The site on this Pseudomonas DUF1654 domain-containing protein poses a problem of mixed chemistry. Its helices and neighbouring loops present aliphatic and aromatic side chains interspersed with histidines and acidic residues. A binder has to cover the nonpolar surface while leaving the polar groups either paired or open to water.

Target sequence: MEAHSLDRQSAKTYAALTRRIHAAVHSRLAQAEHQVIIRREPHESQSDWDRLIEEIRDAEVVTITPRPDGSAHLAWYVENEL

The starting binder is a nanobody, numbered sequentially rather than by an antibody scheme: QVQLQESGGGLVQAGGSLRLSCAASGRTFIIYAMGWFRQAPGKEREFVAAVTWDGSSTYYADSVKGRFTISRDNAKNTVFLQMNSLKPEDTAVYYCAGLYLVDTDVYSDRYHYWGKGTQVTVSS

Co-folded model of the target and the binder:
């Protein structure tokens, strides 16, 4: 029961991070430029962030580049952009 | 990896109804939208319906509007396709698919993850 509750809390915090990053990727500017800089906010856990970055890295259509300040640059290609 | 598992296919008479389900598991963060496609023998795979991961937007092919309804449950890992007023022309293998986080074209068949498909047969 206690392990199950911790799993739910972790899923909840990860889902919130996921929603924020989805919004960043789908912002008008990010969609126009096919790139975005993402950064962990102070209230977000490092473990959730690391999990998110690993899941993005596993996706072959997105290039992720770590930056010296701890942020990450995401870039992707969109067919028929011309 | 994301695994998609369809269920609910079968044989139904014209005018009848069928409900398809698709369960997603694994690293589902990278899925922006879940979609249904169908393919009849000798024909191109065609878009049927899609819903965004948060459930806020739904999309339908013109051929199924008003007859089919896509939805997701509150757990957000399962998507349903309610198919009403079925016609023989709806006979096909139906595929569940997951659209990548960075893609916005829900209508294209460029989805990244695909289920194995479930047969729907509508007899006259």
């Amino acid at each position: 029961m206690e392990a199950h509750s911790l799993d739910r809390q972790s899923a909840k915090t990860y889902a919130a991070l996921t929603r924020r990053i989805h919004a960043a990727v789908h912002s008008r500017l990010a969609q126009a430029e096919h790139q975005v800089i993402i950064r962990r906010e102070p209230h977000e856990s490092q473990s959730d962030w690391d999990r998110l970055i690993e899941e993005i890295r596993d996706a072959e259509v997105v290039t992720i580049t770590p930056r010296p300040d701890g942020s990450a640059h995401l870039a992707w290609y969109v067919e028929n952009e011309l | 990896q994301v695994q998609l598992q369809e269920s609910g296919g079968g044989l139904v008479q014209a005018g009848g109804s069928l409900r398809l389900s698709c369960a997603a598991s694994g690293r589902t963060f990278i899925i922006y939208a879940m979609g249904w496609f169908r393919q009849a023998p000798g024909k191109e795979r065609e878009f049927v319906a899609a819903v965004t991961w948060d459930g806020s937007s739904t999309y339908y092919a013109d051929s199924v509007k008003g007859r089919f309804t896509i939805s997701r449950d509150n757990a957000k890992n399962t998507v349903f396709l309610q198919m009403n007023s079925l016609k023989p022309e709806d006979t096909a293998v139906y595929y569940c698919a997951g659209l990548y986080l960075v893609d916005t074209d829900v209508y294209s068949d460029r989805y990244h993850y695909w289920g194995k498909g479930t047969q729907v047969t509508v007899s006259s």

At the outset, its CDR1 loop lies against the target's helices around His22 and Glu55, CDR2 touches His22, and CDR3 extends from Val25 to Val61, Trp76 and Glu79. All structures and outcomes here are computed predictions, with no binding measured by experiment. Each round edits the baseline, the best design so far, and is compared with it.

## Round 1: position 31

With I31L, the design ranks better and becomes the baseline. The binder's Ile31 only grazes the target's His22, whereas Leu31 rests against Glu55. The pose shifts too: binder Ile30 leaves Glu55 and takes over Phe29's contacts with target Thr18 and His22, while binder Thr104 reaches His26. Moving the side-chain branch away from the backbone may let CDR1 seat more comfortably.

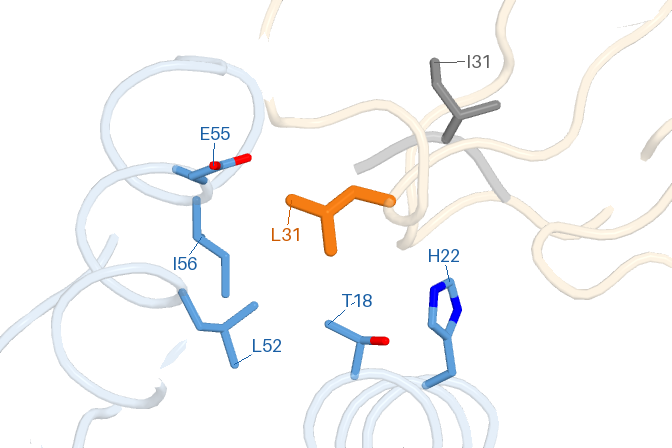
I31L near target Thr18, His22 and Glu55, with the old side chain gray, the new one orange and target residues blue. Throughout, dashed lines are the polar contacts of just the one model drawn; the discussion ignores those that don't recur across predictions.

## Round 2: position 28

T28H ranks about level with the baseline and is not kept. Binder Thr28 touches the target's Glu55 and makes a backbone hydrogen bond to it. His28 keeps the packing and adds Ala59 but loses the bond, plausibly an even trade.

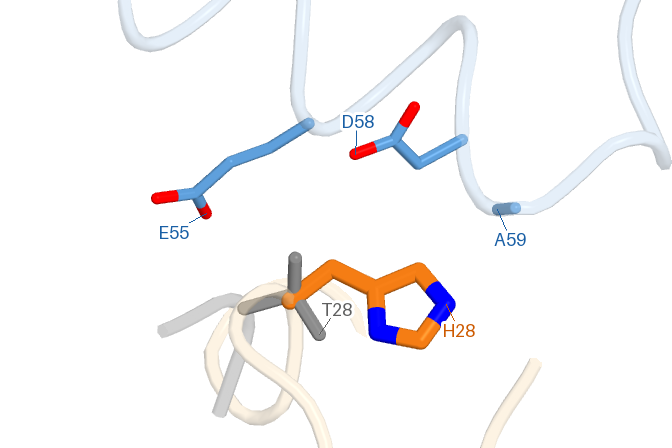
T28H beside target Glu55, Asp58 and Ala59.

## Round 3: positions 100 and 104

Y100H/T104L ranks far better, and both edits enter the baseline. Binder Tyr100 lies on the target's Ala59, Val61 and Val62. The smaller His100 retains the valines, contacts Ile56 and hydrogen-bonds to its backbone, pairing a polar group amid nonpolar side chains. Leu104 adds target Gln31 to threonine's His26 contact. Elsewhere, binder Tyr113 gains a hydrogen bond to Asp58, while Ile30 loses its bond to His22. The contribution of each edit is unresolved.

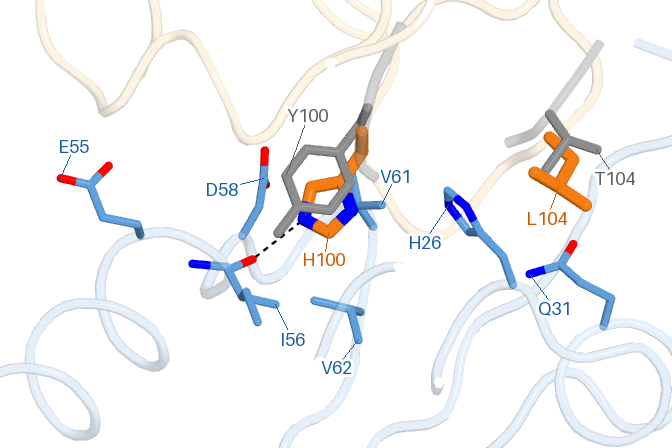
Y100H/T104L with target His26, Gln31, Ile56, Val61 and Val62.

## Round 4: positions 31 and 113

The pair L31I/Y113D ranks far worse and is discarded. Binder Leu31 now spans the target's Thr18, Leu52 and Glu55; isoleucine meets Glu55 and Ile56 instead. Asp113 loses tyrosine's hydrogen bond to target Asp58 and would bring like charges together if it approached. Either edit could contribute.

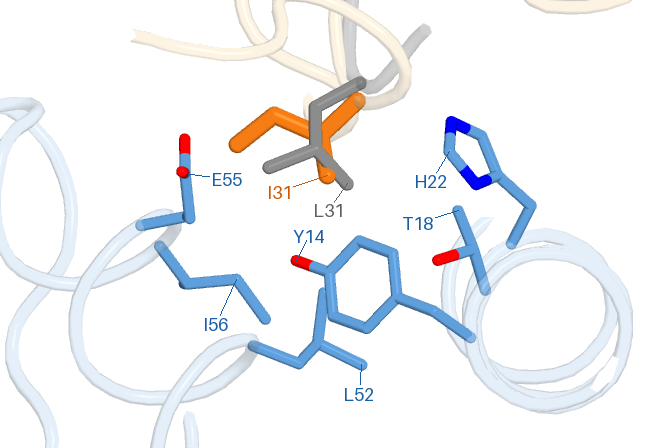
L31I among target Thr18, Leu52, Glu55 and Ile56.

## Round 5: position 101

L101Q ranks far worse, leaving the baseline in place. Binder Leu101 sits on the target's Val25 and Ile56, with a backbone hydrogen bond to His26. The variant cannot be placed reliably. Glutamine's amide probably pays to shed water on this nonpolar patch without finding a partner.

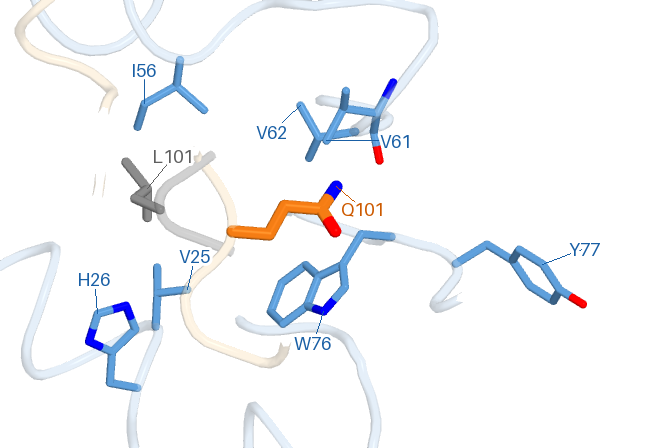
L101Q laid onto the earlier design's pose, near target Val25, His26 and Ile56.

## Round 6: positions 30, 102 and 113

Together, I30S/V102I/Y113D rank far worse, and none is carried forward. In the baseline, binder Ile30 touches target Thr18, Tyr113 bonds to Asp58, and Val102 nestles against Val25 and Trp76, with backbone hydrogen bonds to Gln31 and Trp76. The variant has no dependable pose. Crowding at 102 and repulsion at 113 are possible causes, but the edits cannot be separated.

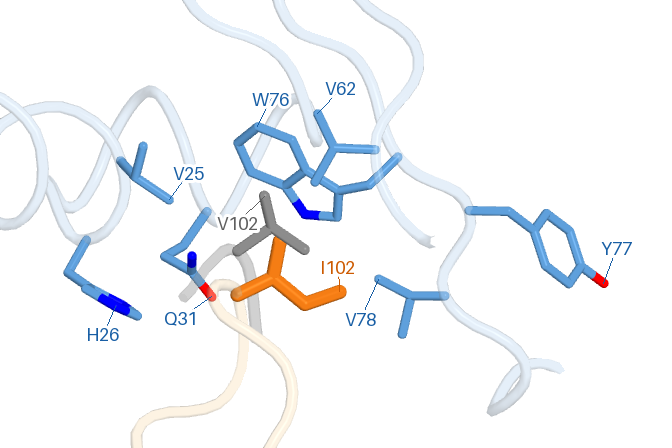
V102I near target Val25, Gln31 and Trp76.

## Round 7: positions 53 and 113

W53Y/Y113L is dropped after ranking far worse. Binder Trp53 covers the target's Thr18, Arg19 and His22, and tyrosine gives up Thr18. Leu113 has no hydroxyl to offer target Asp58 and makes no lasting contact. Binder His100 also loses its bond to the Ile56 backbone while gaining contact with Ala59, so the cost may extend beyond the edited positions.

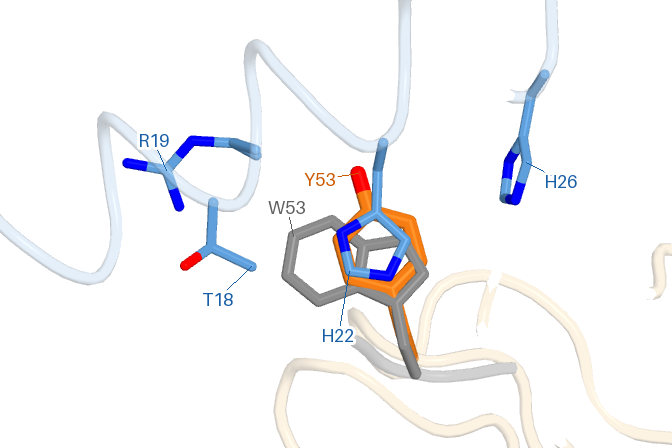
W53Y against target Thr18, Arg19 and His22.

## Round 8: position 30

On its own, I30S ranks better and joins the baseline. Binder Ile30 leans on the target's Thr18, whereas Ser30 merely brushes Glu55. These contacts do not explain the gain, although a small polar side chain may suit the acidic neighbourhood. The result suggests that serine was not the main liability in round 6.

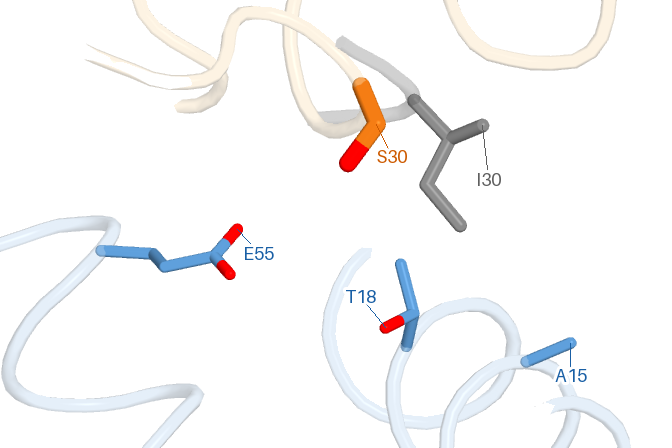
I30S with target Ala15, Thr18 and Glu55.

## Round 9: positions 53, 103 and 104

W53H/D103R/L104T ranks better, giving a new baseline. Binder His53 keeps only target His22 from tryptophan's broader footprint. Arg103 skims His26, as aspartate did, and also Val78. Thr104 preserves leucine's contacts with target His26 and Gln31. Replacing a negative charge with a positive one may suit a site with several acidic residues, but no new salt bridge appears and no single edit can take the credit.

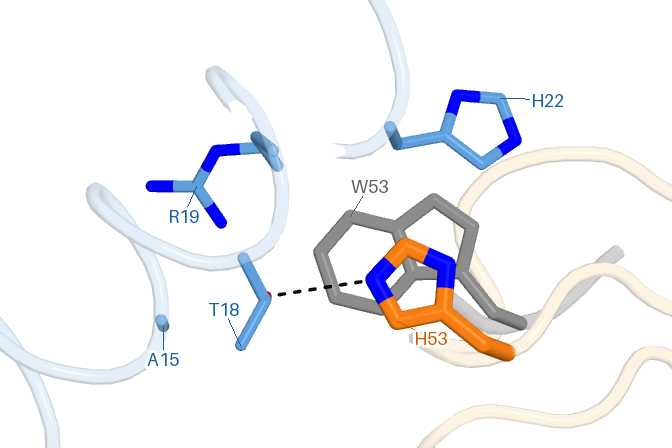
W53H near target Thr18, Arg19 and His22.

## Round 10: position 102

With V102P, the design ranks far worse, and valine stays. Binder Val102 fits against the target's Val25, Val62 and Trp76 and makes a backbone hydrogen bond to Gln31. The proline variant has no trustworthy pose. Its ring removes the backbone NH and restricts the loop, either of which could disturb that fit.

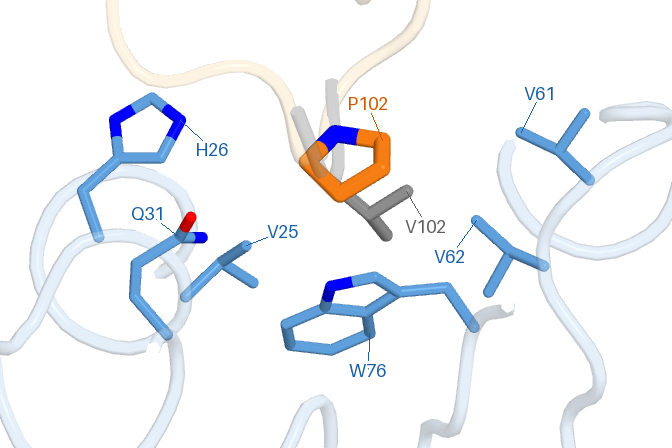
V102P among target Val25, Gln31, Val62 and Trp76.

## Round 11: position 31

L31M ranks far worse than the baseline and is set aside. Binder Leu31 now touches the target's Thr18, Glu55 and Ile56. Methionine reaches Ile21 and Leu52 but leaves Ile56, and binder Tyr113 stops packing against Asp58. Both side chains are hydrophobic, so leucine's shape appears to matter more than extra reach.

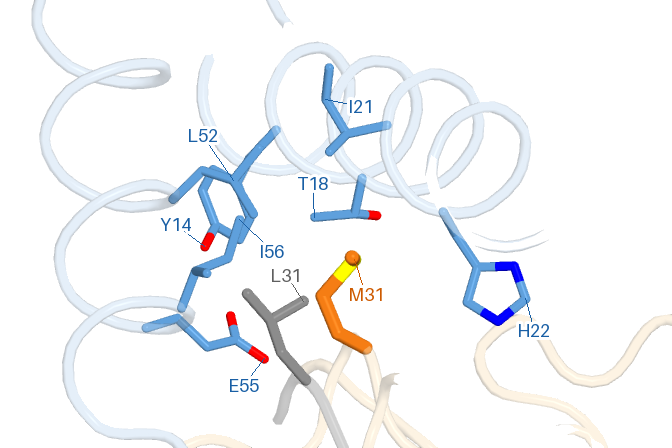
L31M with target Thr18, Ile21, Leu52, Glu55 and Ile56.

## Round 12: positions 100 and 103

Restoring two starting residues, H100Y/R103D ranks far worse and is not retained. No reliable pose emerges. The edits remove binder His100, which bonds to the target's Ile56 backbone and rests on Val61 and Val62, and reverse the charge at 103, near target His26 and Val78. Histidine's closer involvement makes its loss the likelier cause, though this is not isolated.

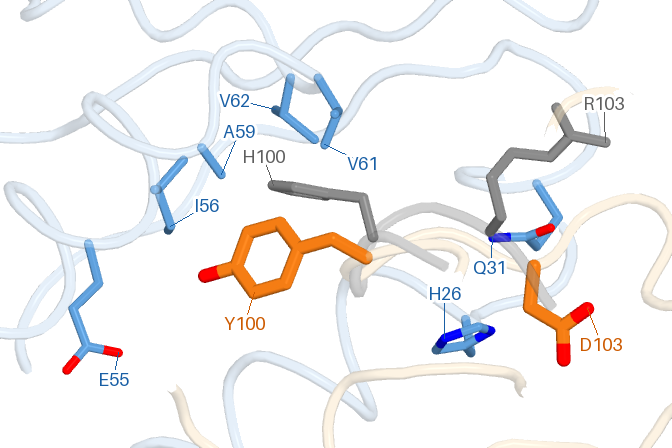
H100Y/R103D near target His26, Ile56, Val61 and Val62.

## Round 13: position 31

L31R ranks far worse, so leucine remains. The binder's fit against target Thr18, Glu55 and Ile56 gives way to an uncertain pose. Although Glu55 offers an opposite charge, arginine is probably too long and too polar for the space leucine fills.

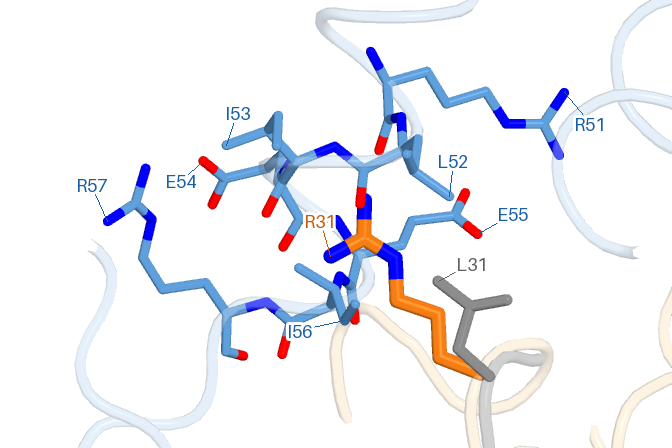
L31R laid onto the earlier design's pose, near target Leu52, Glu55 and Ile56.

## Round 14: positions 31, 54 and 112

The combination L31I/D54N/H112Y ranks far worse, and the baseline stands. Binder Ile31 keeps target Thr18 and Ile56 but loses Glu55. Position 54 makes no persistent contact with either side chain, and Tyr112 touches target Val61 as histidine does. The pose shifts, and binder Tyr113 loses its packing on Asp58. Round 1 makes isoleucine a suspect without clearing the other edits.

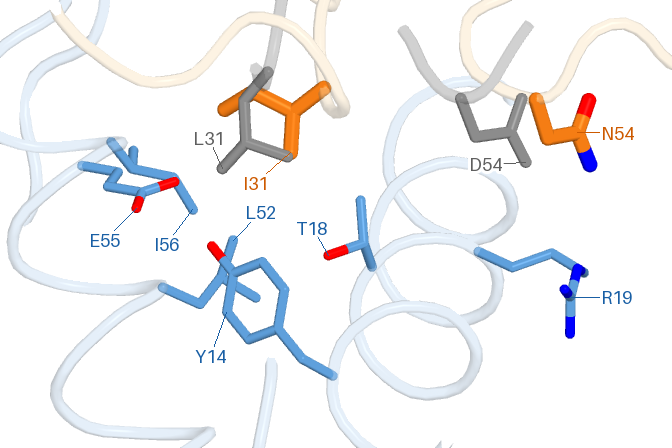
L31I/D54N with target Thr18, Arg19, Glu55 and Ile56.

## Round 15: positions 31, 103 and 113

L31V/R103F/Y113L ranks far worse and is not adopted. The shorter binder Val31 retains only target Glu55, and Leu113 lets go of Asp58. Phe103 spreads over target Val61, Trp76, Tyr77 and Val78, far more surface than arginine touches. However, binder Arg27 loses its bond to the Glu55 backbone, His53 leaves His22, and His100 leaves Val62. The new aromatic packing does not appear to offset these scattered losses.

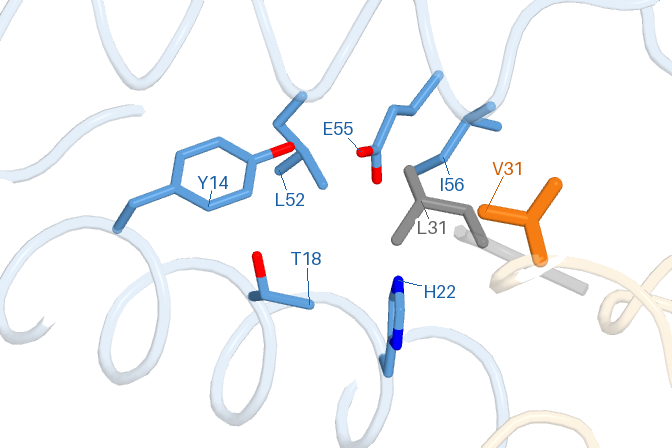
L31V near target Thr18, Glu55 and Ile56.

## Round 16: position 27

The charge reversal R27E ranks far worse, and arginine is kept. Binder Arg27 forms a salt bridge with the target's Asp58 and hydrogen-bonds to the backbone of Glu55 and Arg57. Glutamate cannot donate those bonds, is likely repelled by Asp58, and makes no stable contact. Binder Tyr113 also loses its packing on Asp58.

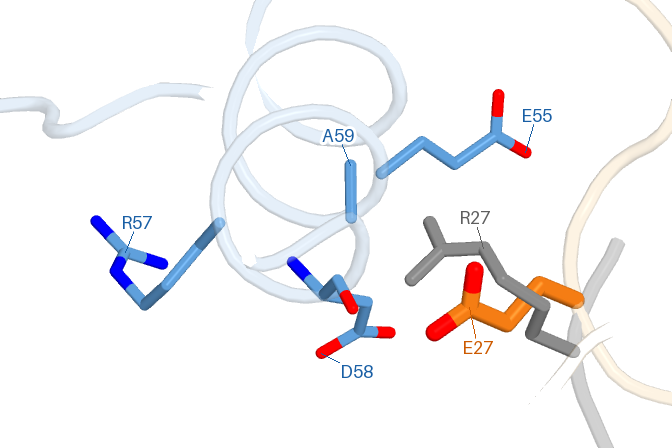
R27E beside target Glu55, Arg57 and Asp58.

## The resulting design

The best design is the baseline from round 9, which carries I30S/I31L/W53H/Y100H/D103R. It ranks far better than the start, and its interface is predicted with confidence.

Final sequence: QVQLQESGGGLVQAGGSLRLSCAASGRTFSLYAMGWFRQAPGKEREFVAAVTHDGSSTYYADSVKGRFTISRDNAKNTVFLQMNSLKPEDTAVYYCAGLHLVRTDVYSDRYHYWGKGTQVTVSS

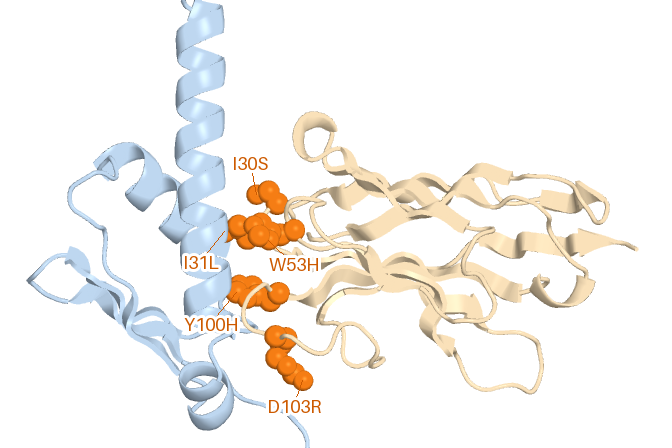
The whole final complex, with the target pale blue, the binder pale orange and side chains that differ from the start as orange spheres.

For the target's nonpolar surface, the predictions favor closely fitting aliphatic side chains: binder Leu31 against Thr18, Glu55 and Ile56, Leu101 against His22 and Ile56, and Val102 against Val25, Val62 and Trp76. The backbone at 101 and 102 also hydrogen-bonds to target His26 and Gln31.

Along the acidic edge, they favor hydrogen-bond donors and positive charge. Binder Arg27, Tyr32 and Tyr113 converge on target Asp58, Ser30 bonds to Glu55 in the final model, and His100 pairs with the Ile56 backbone. Support for Arg27 and Ser30 comes from single edits, whereas His100, Tyr113, His53 and Arg103 are tested only in combinations.

The predictions argue against a negative charge at binder position 27, a polar amide at 101, proline at 102, and longer or beta-branched replacements for Leu31. Every design lacking Tyr113 also ranks far worse. Overall, they favor matched shape and paired polar groups over added bulk or a wider footprint.